User: The target is a bacterial 4Fe-4S ferredoxin: MSNCLQTPGVVKPVIDRDRCDGKADCVDVCPYNVFELGIMPPEQRTGLGFMTHVRGALNGWKQSFAVRAEACRACGLCVSACPEKAIRLQRD

The starting binder is a nanobody, numbered sequentially along its chain: QVQLVESGGGLVRTGGSLRLSCAASGSIPGPNRMKWYRQAPGLQREWIATISYKGRVYYASSVEGRFTGSRENEETVYLYLNNLEPEDTAVYYCEVQSYYPYQSYWGQGTQVTVSS

Here is the predicted structure of the unmutated complex.
């Protein structure tokens, strides 16, 4: 796979909760299955924007979660595939 | 309860084509995506394509332009392998994944061998 790092876990995705609306594009494209769809827990909903609460109420608070972030190899596919531009790759 | 069976592998000459199938038996919960992988001896398994539940196909760069994925229905997908090269020799696997809740099921693989 081109552009993926050989060592997993050096770079991990960070998902912007105000931009993500649970479209599955990142789940579909990730070769290492880093992402799953899930329901944002209520305790994580505080502090998000008004429109995020509106969208969450309408779509059941579906979000993408980097549940296997340690498997990430910084391929970049999730960043380019996300229609909401909710994902960035970050070293930490 | 879900079982996947890949088929359509075989021996083909360089430049040849094959159509692989992946068919699920049993009930796949909800919308799903089906992914194709391959593994050559001594190498790590390589993701090669994903077919989303709506039928959009994503490809690894190593096969883009030569391989084409398609979805017949919720239980069956195809992978058309064109312009095969000896480096495409591998066991080809499919995986089905539900979106929510996450579940994952694998097939046992089908051998593709490309001779010169």
């Amino acid at each position: 796979m081109s552009n993926c790092l050989q060592t997993p876990g050096v770079v991990k995705p960070v998902i912007d909760r105000d931009r993500c609306d649970g479209k599955a594009d990142c789940v579909d494209v990730c070769p290492y299955n880093v992402f799953e769809l899930g329901i944002m827990p209520p305790e994580q909903r505080t502090g998000l924007g008004f429109m995020t609460h509106v969208r969450g109420a309408l779509n059941g608070w579906k979000q993408s979660f980097a549940v296997r972030a340690e498997a990430c190899r910084a391929c970049g596919l999730c960043v380019s595939a996300c229609p909401e531009k909710a994902i960035r790759l970050q070293r930490d | 309860q879900v079982q996947l069976v890949e088929s359509g592998g075989g021996l083909v000459r360089t430049g040849g084509s094959l159509r692989l199938s992946c068919a699920a038996s049993g009930s796949i919960p909800g919308p799903n995506r089906m992914k194709w992988y391959r593994q050559a001896p001594g190498l790590q398994r390589e993701w090669i394509a994903t077919i989303s539940y709506k039928g959009r196909v994503y490809y690894a760069s190593s096969v883009e332009g030569r391989f084409t994925g398609s979805r017949e229905n919720e239980e069956t997908v195809y992978l058309y392998l064109n312009n095969l090269e000896p480096e495409d020799t591998a066991v080809y696997y499919c995986e089905v994944q539900s979106y929510y809740p996450y579940q994952s099921y694998w097939g046992q693989g089908t051998q593709v061998t490309v001779s010169s």

Where do they meet?

Expert: The nanobody covers the target's helical D25 and V27 to V29, the loop residues C30, P31 and N33, and the strand from E36 to I39. Its CDR1 and CDR2 face the helix, while CDR3 reaches the strand. All structures and binding effects here are computed, and none is measured. Each variant is compared with its parent, the best design so far.

User: Do T to S at position 50, Y to F at 99 and Y to F at 100 improve predicted binding?

Expert: No, predicted binding falls sharply, with no reliable pose. In the parent, T50 and Y99 hydrogen-bond to the target's D28, and Y100 rests on its G38 and I39. Losing the Y99 hydroxyl could matter, but the mutations are not separated.

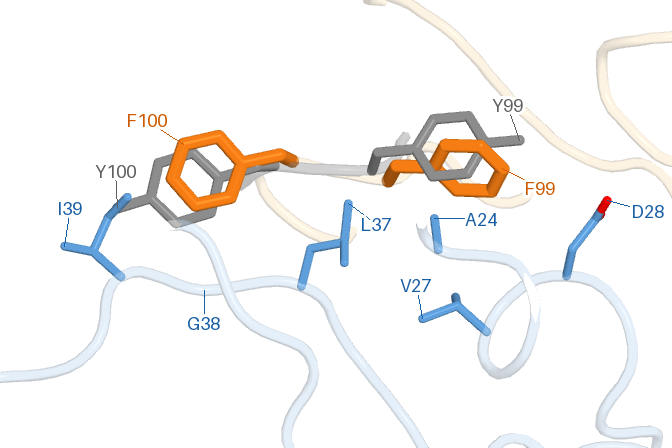
Y to F at 99 and 100 near target D28, L37 and I39, with old side chains gray, new ones orange and target residues blue. In every panel, a dashed line is a polar contact in that particular model; the text follows the consensus of the predictions, so the two can differ.

User: Is Y to L at position 102 worth synthesizing, going by predicted affinity?

Expert: No, it is predicted to bind worse. This CDR3 ring lies against the target's E36. Leucine may cover that surface less well in this parent, though its placement is uncertain.

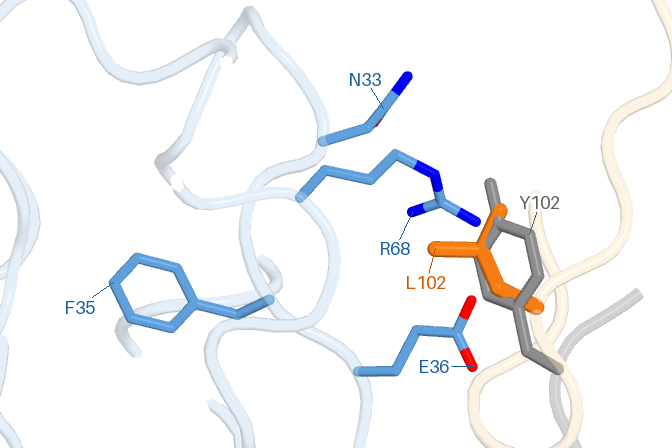
Y to L at 102, with target N33, F35, E36 and R68.

User: Are S to T at position 52, E to D at 95 and Y to F at 102 expected to strengthen binding?

Expert: No, they are predicted to be about neutral. T52 sits closer against the target's D28, D95 still only grazes its N33, and F102 keeps the contact with its E36, suggesting that the tyrosine hydroxyl is dispensable. The parent stays.

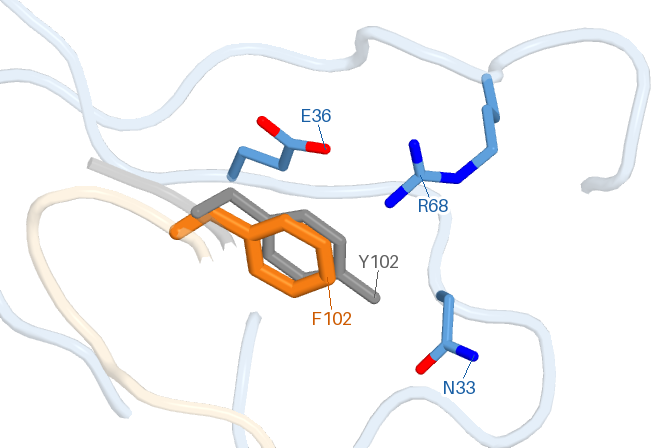
Y to F at 102, with target N33, E36 and R68.

User: Which is predicted to bind more tightly, the parent or the variant with Y to D at position 58?

Expert: The parent, by a wide predicted margin. Its Y58, in CDR2, hydrogen-bonds to the target's D25 and covers D28 and V29. The variant has no dependable pose, plausibly because it trades the ring for a negative charge beside the target's aspartates.

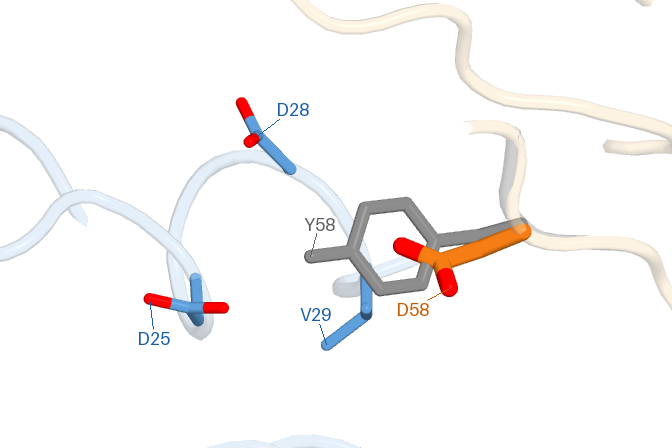
Y to D at 58, laid onto the parent's pose, with target D25, D28 and V29.

User: Is R to Q at position 33 expected to make the binder stickier?

Expert: No, it is modelled as much less sticky, without a settled pose. R33, in CDR1, leans on the target's V27 and D28. Glutamine is shorter and neutral, so it may suit this acidic patch less well.

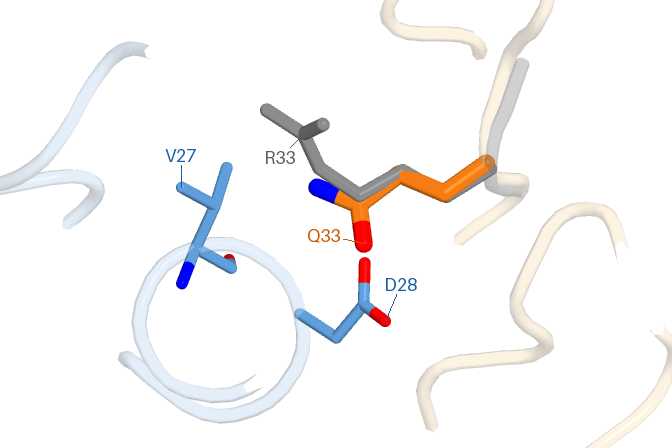
R to Q at 33, laid onto the parent's pose, with target V27 and D28.

User: After R to D at position 33, K to F at 35 and Q to R at 97, is it expected to attach better?

Expert: No, predicted attachment is far poorer, and no clear pose emerges. The parent's K35 hydrogen-bonds to the target's V27 and C30 backbone and to N33, which phenylalanine's ring cannot do. The binder's D33 might also repel the target's D28, so the blame cannot be assigned.

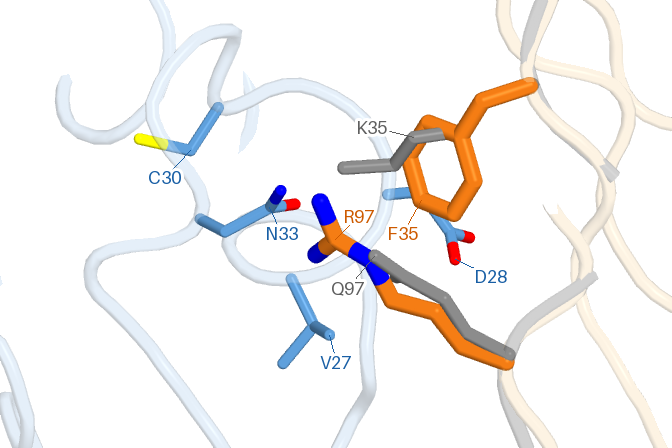
K to F at 35 and Q to R at 97, laid onto the parent's pose, with target V27, D28, C30 and N33.

User: Do R to G at position 33 and T to I at 50 improve modelled binding?

Expert: No, predicted binding stays about the same, so the parent remains. The pose shifts: G33 hardly reaches the target's D28, and I50 trades threonine's hydrogen bond to the D28 backbone for packing on the target's V29 and P31. The binder's W47 and Y53 gain contacts that may offset the losses.

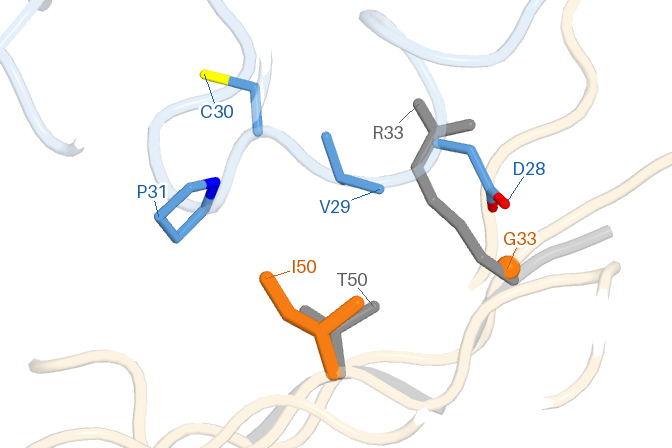
R to G at 33 and T to I at 50, the old binder laid onto the new pose, with target D28 to P31.

User: Is Q to G at position 97 worth synthesizing?

Expert: Yes, it is predicted to bind far better and becomes the parent. CDR3 gives up the glutamine's hydrogen bond to the target's N33, and glycine makes no lasting contact. However, the binder's R33 leaves the helix to bond with N33, its K35 settles against the target's D28, and its framework Y37 bonds to the target's P31 backbone. Removing the side chain seems to let its neighbors fit better.

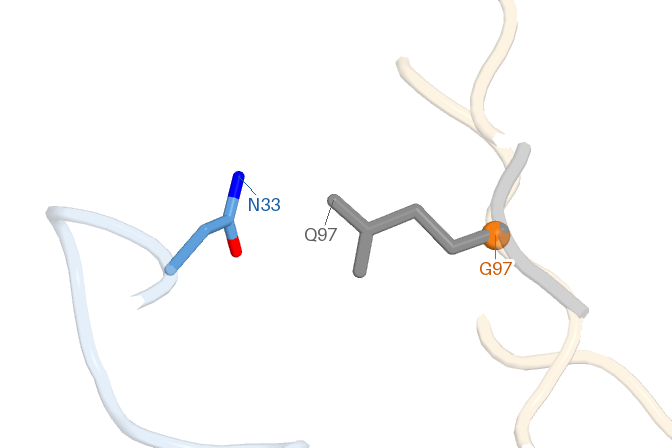
Q to G at 97, with target N33.

User: Are K to W at position 35 and Y to F at 99 expected to strengthen binding?

Expert: No, they are predicted to weaken it greatly, leaving no trustworthy pose. The new side chains cannot reproduce the bonds of K35 to the target's V27, C30 and N33, or of Y99 to its D28. Either loss, or tryptophan's bulk, could be responsible.

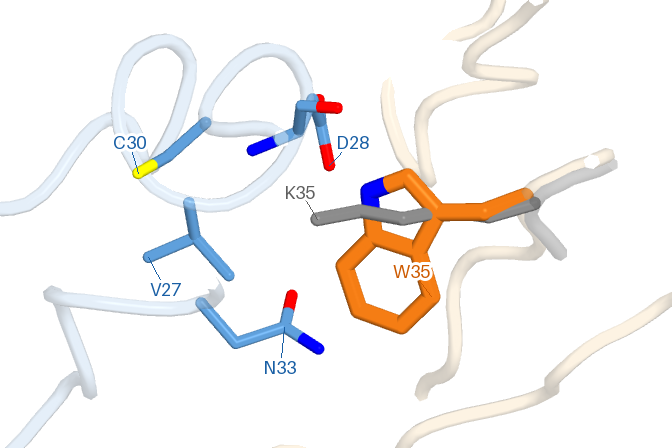
K to W at 35, laid onto the parent's pose, with target V27, D28, C30 and N33.

User: Which is predicted to bind more tightly, the parent or the variant with R to Q at position 33, S to P at 52 and Y to R at 99?

Expert: The parent is expected to. P52 touches the target's D28 and R99 forms a salt bridge with it, but the tyrosine's packing on the target's V27 and L37 disappears. Q33 also lacks arginine's bond to the target's N33.

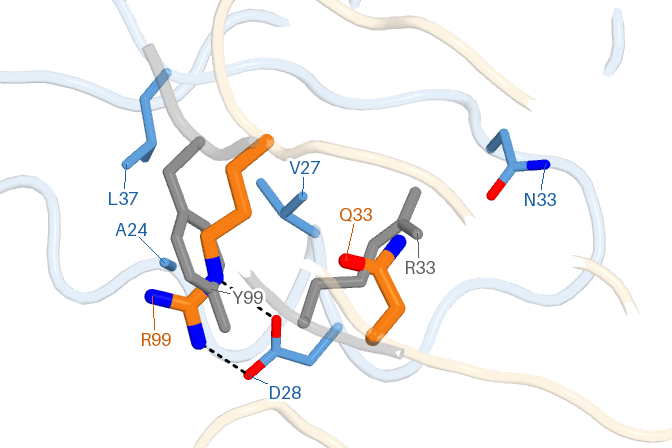
Y to R at 99 and R to Q at 33, with target A24, V27, D28, N33 and L37.

User: Is Y to R at position 99 alone expected to make it stickier?

Expert: No, it is computed to be far less sticky. R99 forms salt bridges with the target's D25 and D28 but abandons V27 and L37, while the binder's R56 loses its own bridge to D25. Charge pairing apparently cannot replace the ring's fit against nonpolar side chains.

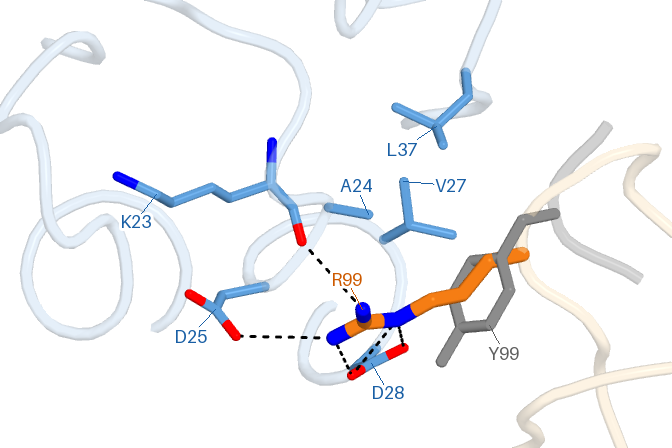
Y to R at 99, with target K23, A24, D25, V27, D28 and L37.

User: After Y to M at position 100 and Y to L at 102, is it expected to attach better?

Expert: Yes, it attaches better in the prediction, and this becomes the parent. Flexible M100 spans the target's L37, G38 and I39, adding G38 to what tyrosine covered. L102 meets the target's N33, and the binder's backbone at 99 and 102 now hydrogen-bonds to the target's L37 and E36. CDR3 seems to lie more snugly along the strand. Leucine alone fared worse in the starting design, so its effect may depend on G97 or M100.

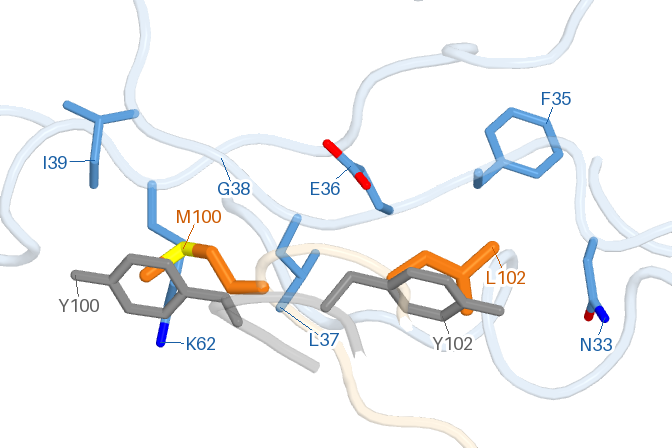
Y to M at 100 and Y to L at 102, with target N33 and F35 to I39.

User: Does Y to R at position 53 improve computed binding?

Expert: No, predicted binding drops steeply. Y53, in CDR2, has no persistent target contact, while arginine gains a hydrogen bond to the target's K23 backbone. The contacts do not explain the loss.

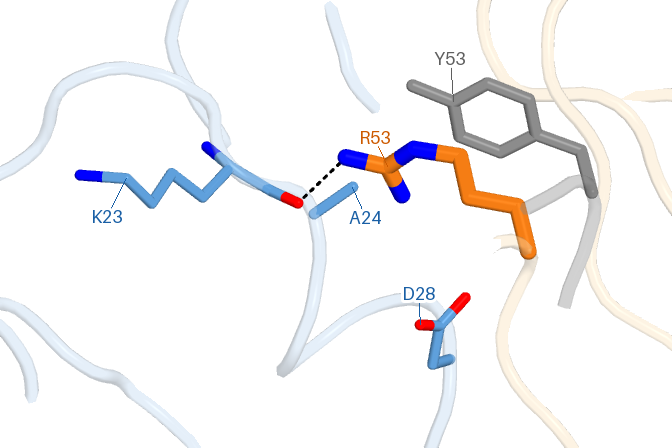
Y to R at 53, with target K23, A24 and D28.

User: Is the variant with R to K at position 56, Y to F at 58 and S to Y at 104 worth synthesizing?

Expert: Yes, it is expected to bind better and becomes the parent. K56 keeps the salt bridge with the target's D25. F58 gives up a hydrogen bond to D25 but packs against it, along with D28 and V29. In CDR3, Y104 reaches the target's N33, where serine made no steady contact. Broader packing may explain the gain, though no single mutation can be credited.

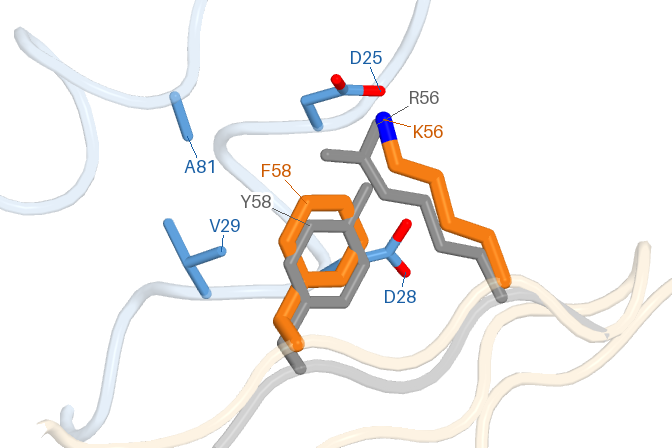
Y to F at 58 and R to K at 56, with target D25, D28, V29 and A81.

User: Are R to P at position 33, S to N at 52 and Y to D at 104 expected to strengthen binding?

Expert: No, they are predicted to weaken it a great deal. N52 gains a hydrogen bond to the target's D28, and D104 a salt bridge with its R68. Yet the target's N33 loses both the arginine's bond and the tyrosine's cover, which may outweigh those gains.

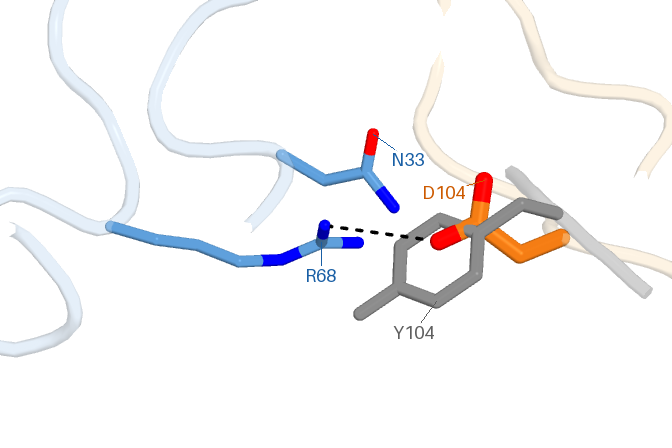
Y to D at 104, with target N33 and R68.

User: Which is expected to bind more tightly, the parent or the variant with P to R at position 101?

Expert: The parent, by prediction. Either residue only brushes the target's E36, but with arginine the neighboring L102 slips off the target's N33 and E36 toward R68. Proline may hold CDR3 in shape.

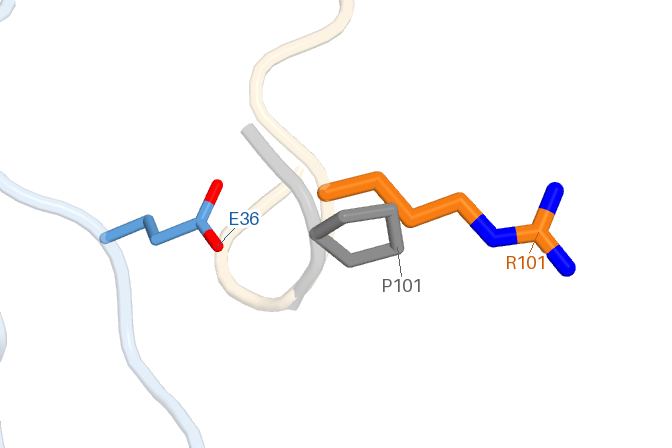
P to R at 101, with target E36.

User: Which design is best overall, and what does this target want?

Expert: The best carries G97, M100, L102, K56, F58 and Y104, and is predicted to bind far better than the start, with a confidently modelled interface: QVQLVESGGGLVRTGGSLRLSCAASGSIPGPNRMKWYRQAPGLQREWIATISYKGKVFYASSVEGRFTGSRENEETVYLYLNNLEPEDTAVYYCEVGSYMPLQYYWGQGTQVTVSS

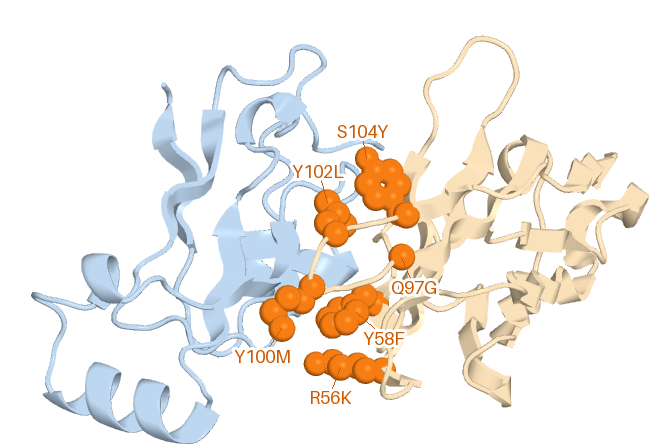
The final complex, target pale blue and binder pale orange, with side chains that differ from the start as orange spheres.

At the target's acidic helix, the predictions favor tyrosine at binder position 99, which both packs and bonds to D28, an aromatic ring at 58, and a positive side chain at 56 facing D25. T50 bonds to the target's D28 backbone, while framework Y37 and W47 cover its P31.

Around the target's N33, they favor hydrogen bonds from the binder's R33, K35 and E95, with glycine making room at 97. Along the strand, they favor nonpolar M100 and L102 together, flanking P101. Y104 adds packing on N33, though its benefit is not isolated.

The predictions argue against aspartate at 58, glutamine at 33, and arginine at 53, 99 or 101. Variants with a bulky ring at 35 also fare badly, always alongside other mutations. On this surface, a new salt bridge appears to be a poor trade for lost packing.